# A minibinder against a tail assembly chaperone

The starting design is an 80-residue helical minibinder that rests its second and third helices against a tail assembly chaperone from Pseudomonadota. All structures and outcomes here are computed predictions that no experiment has verified.

Target sequence: MFQIAGQSDQIKYPVKVQFTEESGKTATKTFTAHFPRLPQSEIDDLVSRAKPADSANPLGVDDRLTDDELARKILIGWDDVTDDQGQPVEFSPAMRDKLLDIHPVRPSVIAAWFEQITGGKRKN

Starting binder sequence: SELIKALEELKELFKKADDKVSKYRYFFTEYVIQQFERYGEKDEVSRGLAKRGVESVMSQDVSEDIRKVLEKIMKILESN

Backbone model:
Amino acid sequence: MFQIAGQSDQIKYPVKVQFTEESGKTATKTFTAHFPRLPQSEIDDLVSRAKPADSANPLGVDDRLTDDELARKILIGWDDVTDDQGQPVEFSPAMRDKLLDIHPVRPSVIAAWFEQITGGKRKN
Amino acid sequence: SELIKALEELKELFKKADDKVSKYRYFFTEYVIQQFERYGEKDEVSRGLAKRGVESVMSQDVSEDIRKVLEKIMKILESN
């Protein structure tokens, strides 16, 4: 059964971040991203603008989104992000930009968003 | 390289399917290829993204030709 209206304007979705520790071992840390609940047409627009310049689509290079620009548009909030003392870090554009600059957070956020738009979410 | 060739093959299959979801999968496949080009084929982050993407698509209903390429990619990623 599908209900129209009453949906949140945000979608909470886990981001799994894999990185190499000092030991050389891989660790996975997870936070909950808030992604915008976008109309289908806006999802299509974002995806089309993220294509390489050399795609069959004749969009100019200047119309493309970089992965940094895409990540900043889709990451509009979070839960479960803490500083080095275990204190919650509140979302802000400045903190978003700092978090996304920690490799590999940016590609991890993009991967999670991509999972979300291709059917990674289901009603329970 | 074997991995990149398999990912390019997958990308072309999604392009041919030409439905909305396949266009999104094309984007992500292309993004994964770019990560390998930037950081190298042995980069653990890029390999993790590829594996996560393959597993996500394999859990869904896809054509047999796409499934075969996904399985090939997974075997390559797991052969380390």

Binder helix 2 makes most of the contacts. Its Lys20 and Tyr24 meet the target's polar Gln40 and Asp44, while Phe27, Phe28 and Tyr31 lie against target residues including Val47, Ile110 and Phe114. Binder helix 3 reaches the target's Pro104, Pro107 and Lys16. Each trial mutates the current lead, the best binder design so far.

## Trial 1: p.Lys20Arg and p.Val21Ile

In helix 2, Lys20 forms a salt bridge with target Asp44, and Val21 touches target Thr118. The pair is predicted to enhance binding greatly and becomes the current lead. Arg20 keeps the bridge and adds target Gln40, while Ile21 stays on Thr118. Arginine's broad charged group or isoleucine's extra carbon could be responsible.

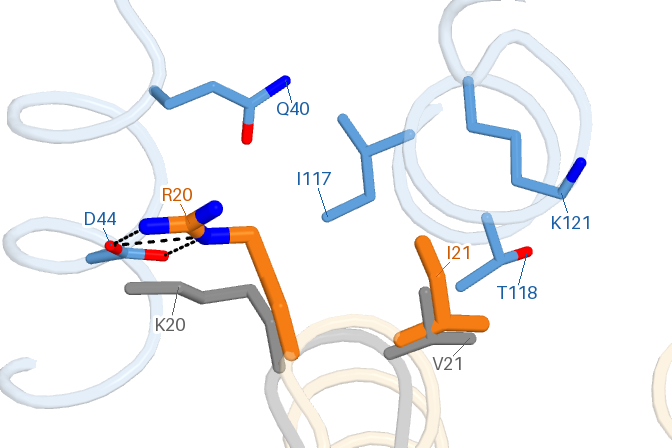
p.Lys20Arg and p.Val21Ile near target Gln40, Asp44 and Thr118, with old side chains gray, new ones orange and target residues blue. In every panel, a dashed line is a polar contact in that particular model; a bond that most other predictions lack is treated as absent in the text.

## Trial 2: p.Leu49Met

Leu49, in helix 3, rests on target Pro107. The mutant should bind less tightly than the current lead and is dropped. Met49 reaches both Pro107 and Ala111 on the target, but its flexible chain may cost more to hold in place than a branched one.

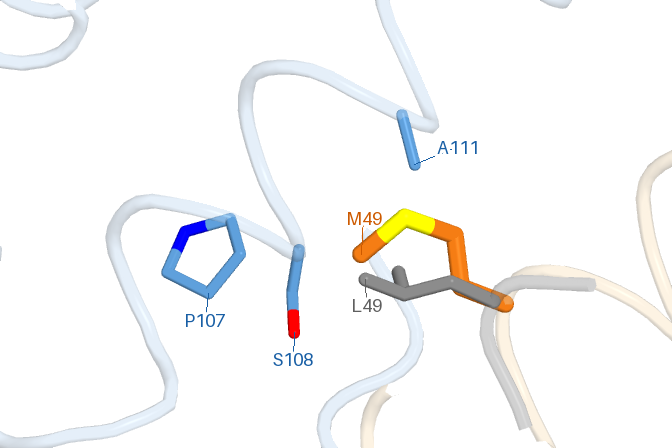
p.Leu49Met beside target Pro107, Ser108 and Ala111.

## Trial 3: p.Ile21Trp

Ile21 sits against target Thr118. The computed verdict is destabilizing for binding, so isoleucine stays. Trp21 finds no additional partner, and binder Arg52 loses target Lys16, suggesting that the bulky ring shifts the fit.

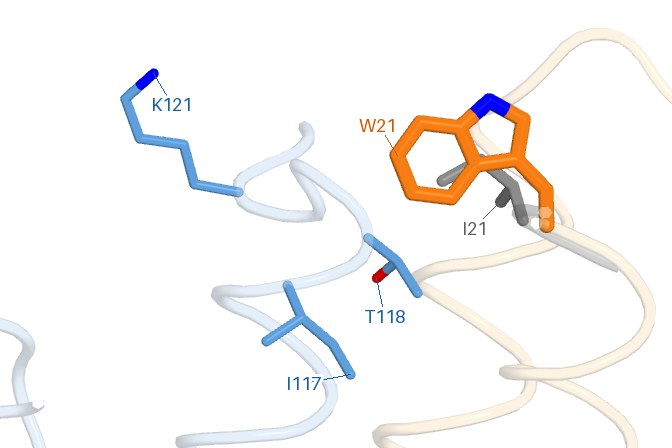
p.Ile21Trp beside target Ile117, Thr118 and Lys121.

## Trial 4: p.Arg38Gln

Arg38, in helix 2, forms a salt bridge with target Asp67. This is probably a neutral change, and it is not kept. Gln38 has no lasting target contact, so the bridge seems to contribute little, as often happens when water competes for the charges.

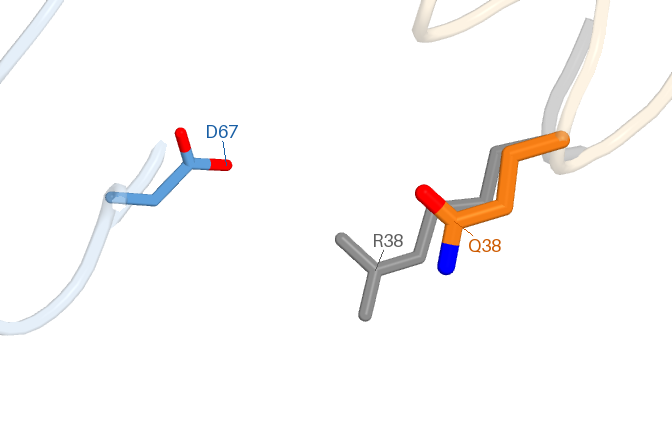
p.Arg38Gln near target Asp67.

## Trial 5: p.Arg52Trp

Arg52, in helix 3, touches target Lys16 and hydrogen-bonds to its backbone. The mutation is predicted to leave binding about unchanged, so the current lead stands. Trp52 contacts target Lys16, Ala111, Ala112 and Glu115, hydrogen-bonding to the last. These gains may merely offset the lost backbone bond.

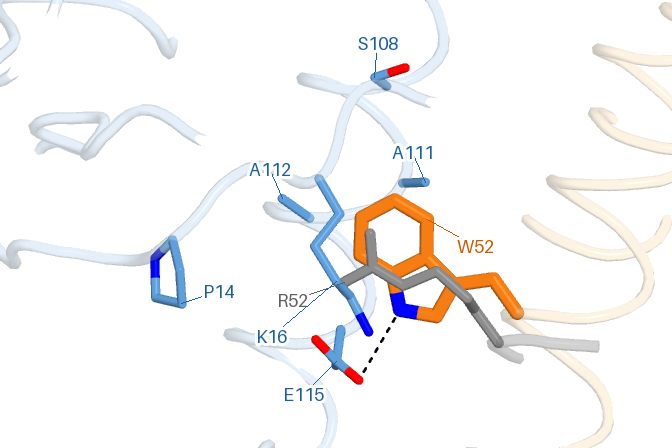
p.Arg52Trp among target Lys16, Ala111, Ala112 and Glu115.

## Trial 6: p.Arg20Leu

Arg20 lies against target Gln40 and pairs with Asp44. The mutant should bind far more weakly and is discarded. Leu20 only grazes those residues, and binder Tyr39 loses target His103. A bulky nonpolar group probably suits this patch poorly, hindering its access to water while offering no polar partner.

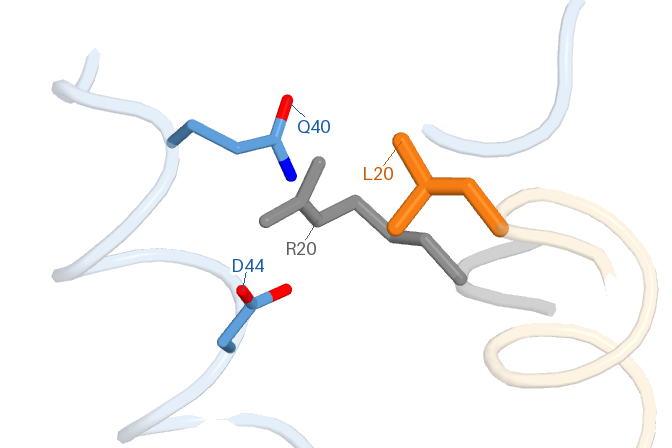
p.Arg20Leu beside target Gln40 and Asp44.

## Trial 7: p.Tyr24Lys

Tyr24 hydrogen-bonds to target Gln40 and Asp44 and nestles against Ile43, Val47, Ile117 and Thr118. The modelled effect on binding is strongly destabilizing, so tyrosine stays. Lys24 retains only Ile117 and Thr118, with a hydrogen bond to the Ile117 backbone. A thin, charged chain apparently cannot replace a ring that covers nonpolar surface while its hydroxyl serves polar neighbours.

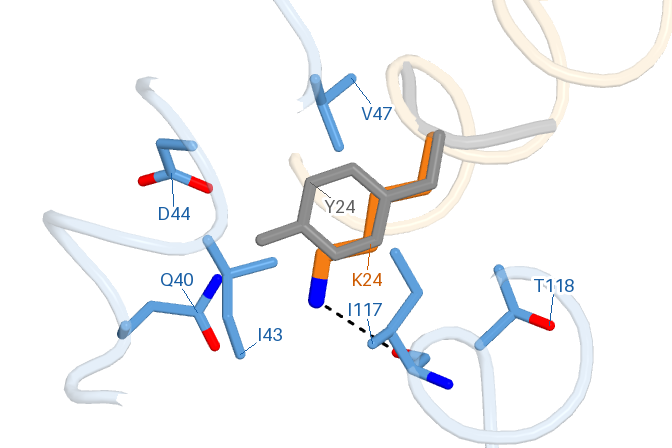
p.Tyr24Lys among target Gln40, Ile43, Asp44, Val47, Ile117 and Thr118.

## Trial 8: p.Arg20Lys and p.Tyr39Phe

Arg20 engages target Gln40 and Asp44, while Tyr39, also in helix 2, touches target His103. The result is probably a worse binder and is set aside. Lys20 and Phe39 keep all these partners, including the salt bridge, so the contacts do not explain the decline.

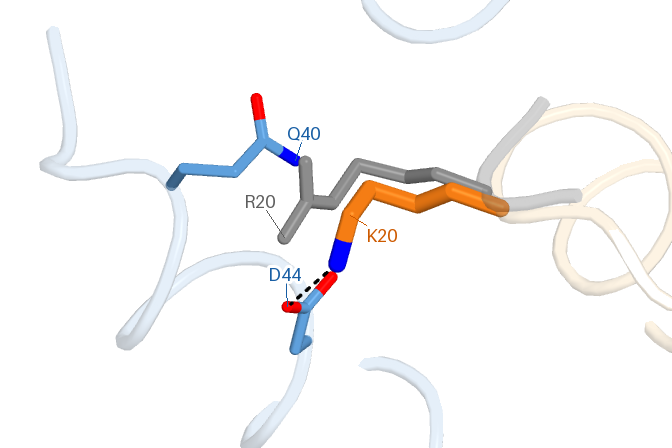
p.Arg20Lys beside target Gln40 and Asp44.

## Trial 9: p.Arg20Met and p.Ile21Leu

Arg20 bridges to target Asp44 and touches Gln40, and Ile21 meets target Thr118. The pair is predicted to reduce binding sharply and is dropped. Leu21 keeps Thr118, but Met20 hardly reaches either polar partner. This resembles trial 6, although Leu21 may share the blame.

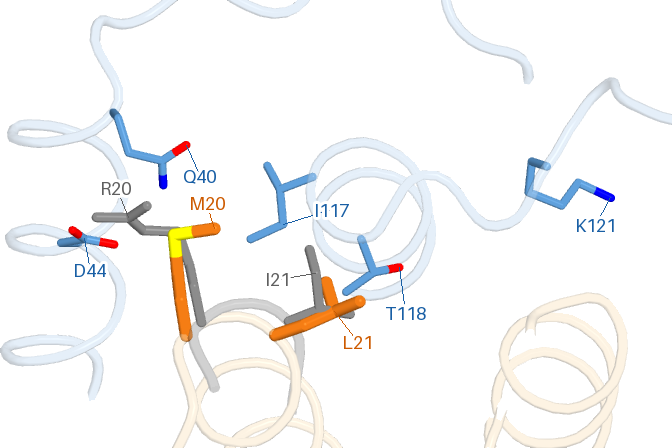
p.Arg20Met and p.Ile21Leu near target Gln40, Asp44 and Thr118.

## Trial 10: p.Leu49Thr

Leu49 covers target Pro107. The mutant should bind much less tightly, so the current lead stands. Thr49 loses Pro107 and only brushes target Ala111, while binder Tyr31 and Arg52 lose target Asp67 and Lys16, respectively. Threonine is probably too short and polar for this spot.

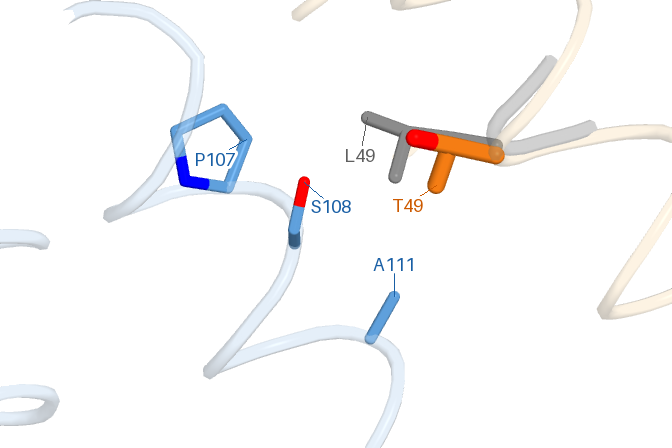
p.Leu49Thr beside target Pro107, Ser108 and Ala111.

## Trial 11: p.Tyr31Trp

Tyr31, in helix 2, touches target Asp67 and Ile110. The computed verdict is stabilizing for binding, making this the current lead. Trp31 hydrogen-bonds to Asp67 and spreads over target Pro107, Ile110 and Ala111, while binder Ser56 gains target Glu115. The indole likely suits a site that offers both nonpolar surface and an acceptor for its NH.

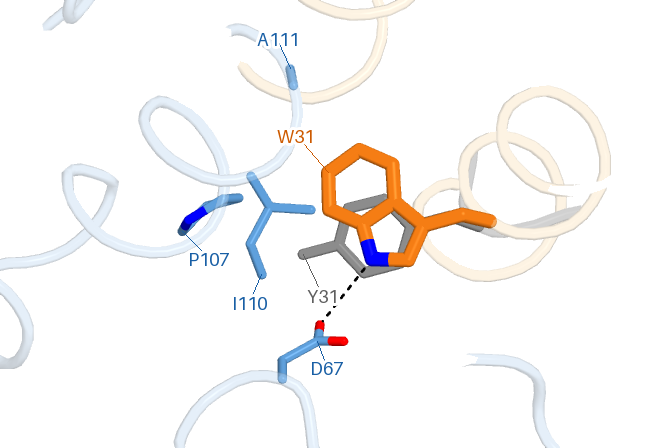
p.Tyr31Trp among target Asp67, Pro107, Ile110 and Ala111.

## Trial 12: p.Glu30Pro and p.Arg52Ala

Glu30, in helix 2, grazes target Lys51, while Arg52 touches target Lys16 and here forms a salt bridge with Glu115. This is probably a far worse binder and is discarded. Pro30 meets target Pro52, Ala52 has no steady partner, and binder Arg20, Tyr24 and Ser56 each lose a contact. Proline may distort the helix, alanine may leave a gap, or both.

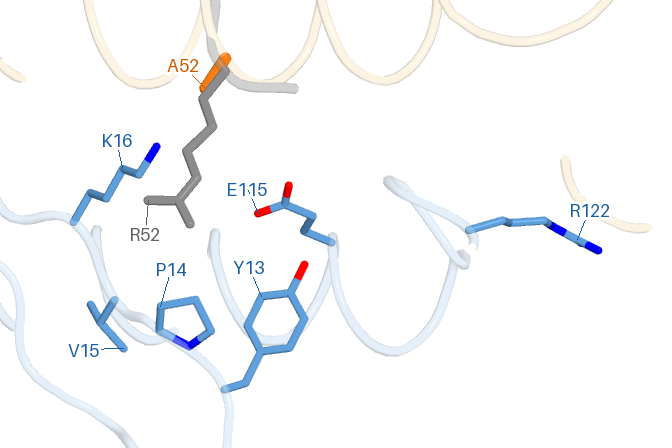
p.Arg52Ala near target Lys16 and Glu115.

## Trial 13: p.Phe27Tyr and p.Gln60Ser

Phe27, in helix 2, lies on target Val47 and Lys51, and loop residue Gln60 hydrogen-bonds to the backbone of target Thr118. The pair is predicted to make little difference to binding and is not kept. Tyr27 retains both partners, Ser60 has none, and binder Ser56 loses target Glu115. The loop's hydrogen bond seems dispensable, unless tyrosine compensates.

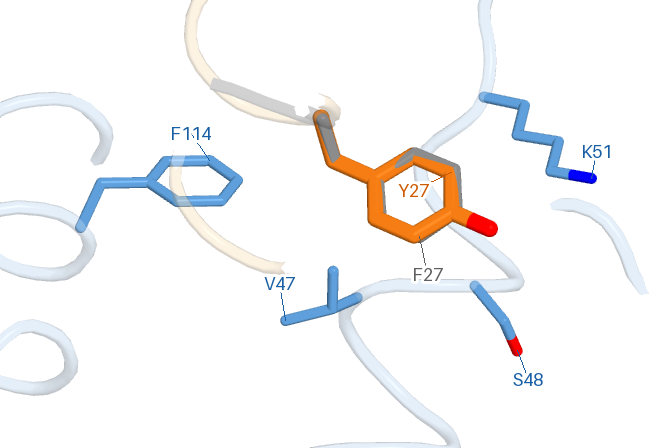
p.Phe27Tyr beside target Val47, Lys51 and Phe114.

## Trial 14: p.Phe27Ile and p.Leu49Ile

Phe27 contacts target Val47 and Lys51, and Leu49 contacts target Pro107. The double mutant should bind more tightly and becomes the current lead. Both isoleucines keep those partners, with Ile27 adding target Phe114 and Ile49 adding target Ala111. Compact, branched chains may fit these surfaces more snugly, though neither mutation is tested alone.

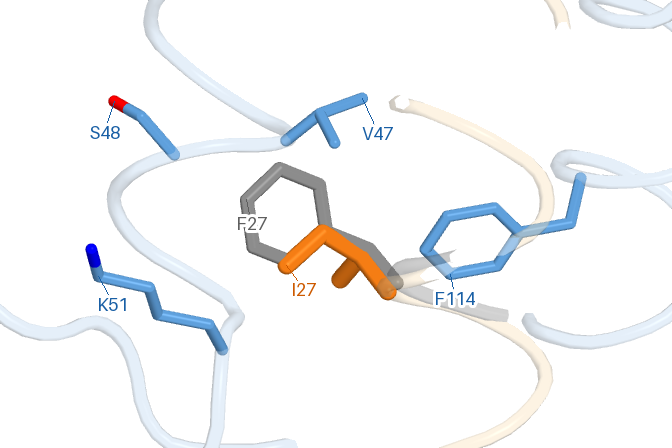
p.Phe27Ile beside target Val47, Lys51 and Phe114.

## Trial 15: p.Arg20Leu and p.Glu30Ala

Arg20 engages target Gln40 and Asp44, while Glu30 now rests on target Pro52. The modelled effect on binding is strongly destabilizing, and the pair is dropped. Ala30 keeps Pro52, and Leu20 keeps only Gln40. Binder Lys23 takes over the bridge to Asp44, but binder Tyr24 slips off target Ile117 and Thr118. Given trial 6, leucine is the likelier cause.

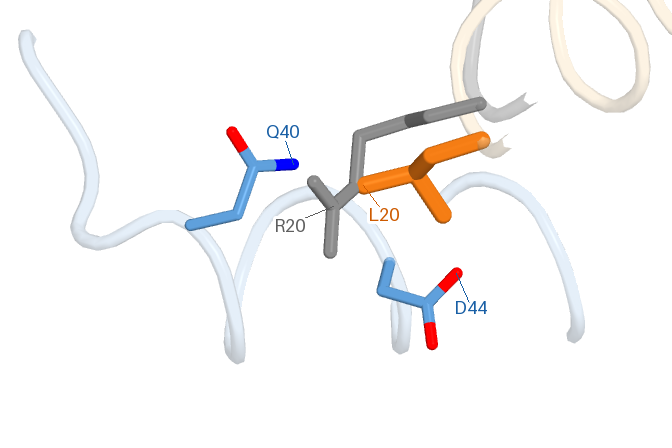
p.Arg20Leu beside target Gln40 and Asp44.

## Trial 16: p.Ile27Asp and p.Glu44Phe

Ile27 touches target Val47, Lys51 and Phe114, and the backbone of binder Glu44, in helix 3, hydrogen-bonds to target Gln18. This is probably a much poorer binder and is discarded. No reliable bound arrangement emerges, so new contacts cannot be assigned. Burying aspartate against nonpolar residues is a plausible cost, but Phe44 may also contribute.

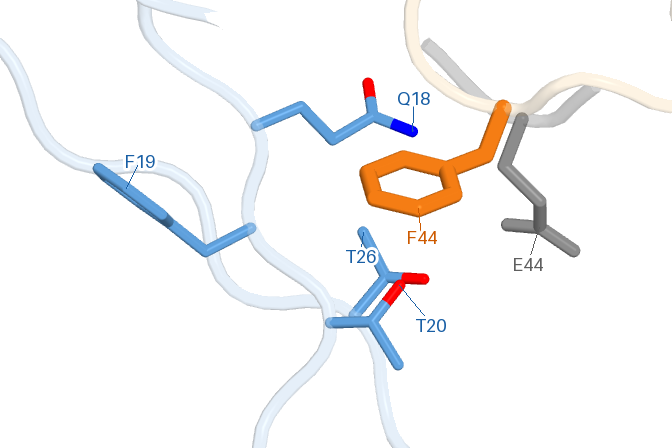
p.Glu44Phe, laid onto the earlier design's pose, near target Gln18, Thr20 and Thr26.

## Trial 17: p.Arg38Gly and p.Ser56Met

Arg38 pairs with target Asp67, and Ser56, in helix 3, touches target Glu115. Predicted binding hardly changes, so the current lead stands. Gly38 loses the bridge, Met56 stays on Glu115, and binder Ile21 and Tyr24 lose target Thr118. As in trial 4, the Arg38 bridge appears expendable.

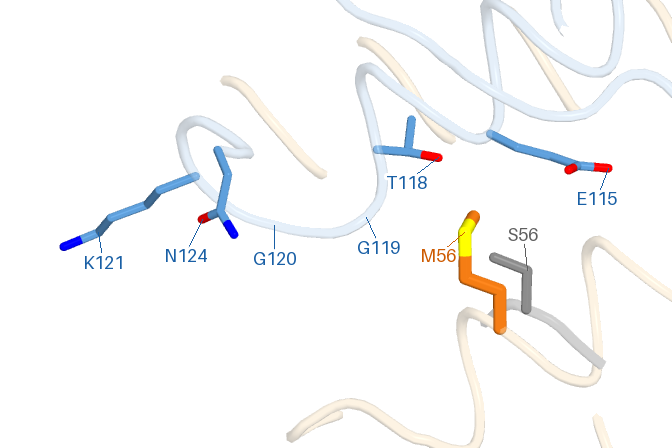
p.Ser56Met near target Glu115, Thr118 and Asn124.

## Trial 18: p.Arg20Ala and p.Arg25Lys

Arg20 engages target Gln40 and Asp44, while Arg25, also in helix 2, skims target Thr118. The mutant should bind about as well as the current lead and is not kept. Ala20 loses the bridge and only grazes Gln40, while Lys25 settles on Thr118 as binder Tyr24 leaves it. Binder Phe28 and Trp31 gain target Glu115 and Phe114, respectively. Lys25 may compensate, or small alanine may avoid the penalty that leucine seems to pay.

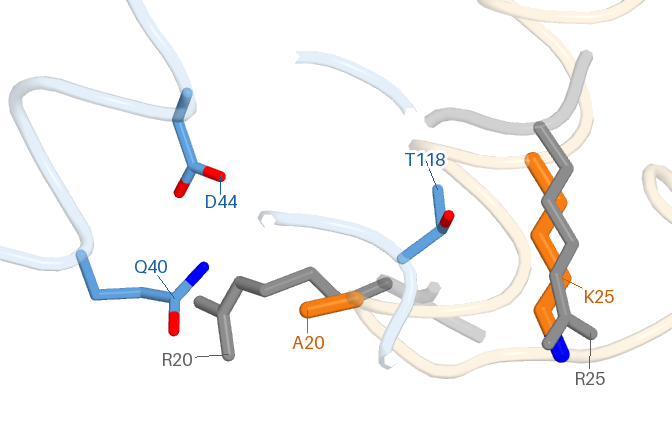
p.Arg20Ala and p.Arg25Lys near target Gln40, Asp44 and Thr118.

## Trial 19: p.Glu44Pro

Binder Glu44 hydrogen-bonds through its backbone to target Gln18. The computed verdict is neutral for binding, so glutamate stays. Pro44 loses that bond and only brushes target Gln18 and Thr20, suggesting that the bond matters little.

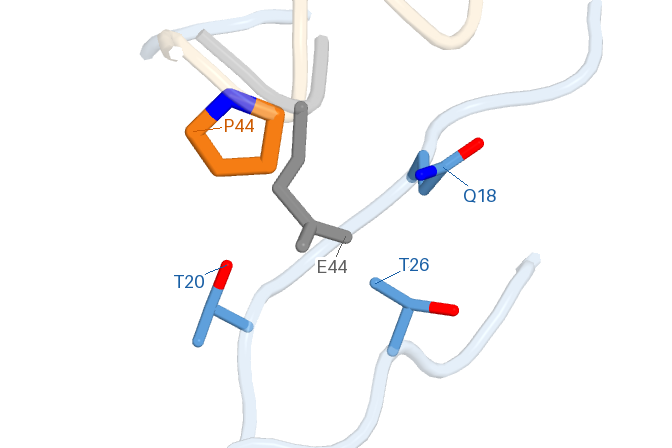
p.Glu44Pro near target Gln18, Thr20 and Thr26.

## The final design

The best design comes from trial 14 and carries p.Lys20Arg, p.Val21Ile, p.Phe27Ile, p.Tyr31Trp and p.Leu49Ile. Its interface is modelled with confidence, and it is predicted to bind far better than the starting design.

Final binder sequence: SELIKALEELKELFKKADDRISKYRYIFTEWVIQQFERYGEKDEVSRGIAKRGVESVMSQDVSEDIRKVLEKIMKILESN

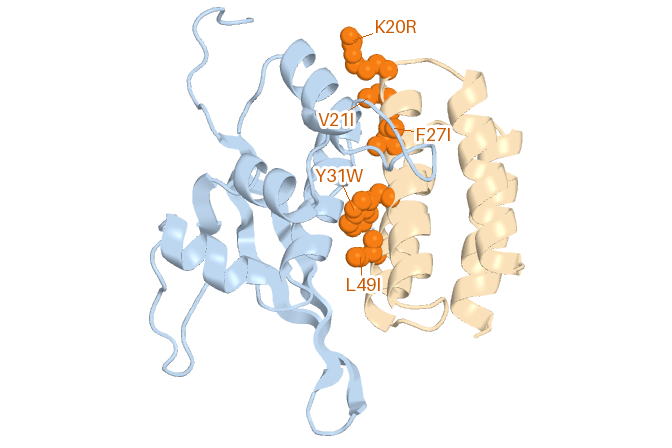
The final complex, with the target pale blue, the binder pale orange and side chains that differ from the start as orange spheres.

## What this target wants from a binder

The predictions favor a helix 2 that matches the target's mixed polar and nonpolar face. Binder Tyr24 supplies a ring against target Ile43, Val47 and Ile117, with hydrogen bonds to Gln40 and Asp44. Binder Trp31 similarly covers target Pro107, Ile110 and Ala111 while bonding to Asp67. Binder Phe28, never mutated, lies on target Ala111 and Phe114.

Around these rings, the predictions favor isoleucine at binder positions 21, 27 and 49, though each arrives alongside another mutation. Arginine is the best-supported choice at binder position 20, facing target Gln40 and Asp44, but its salt bridge is not indispensable, since alanine is tolerated together with Lys25. Binder positions 38, 44 and 60 can give up their polar contacts at little apparent cost, and position 52 accepts arginine or tryptophan.

The predictions argue against bulky nonpolar residues at binder position 20, tryptophan at 21, lysine at 24, and methionine or threonine at 49. Aspartate at 27 and proline at 30 are also suspect, although each is tested only in a pair.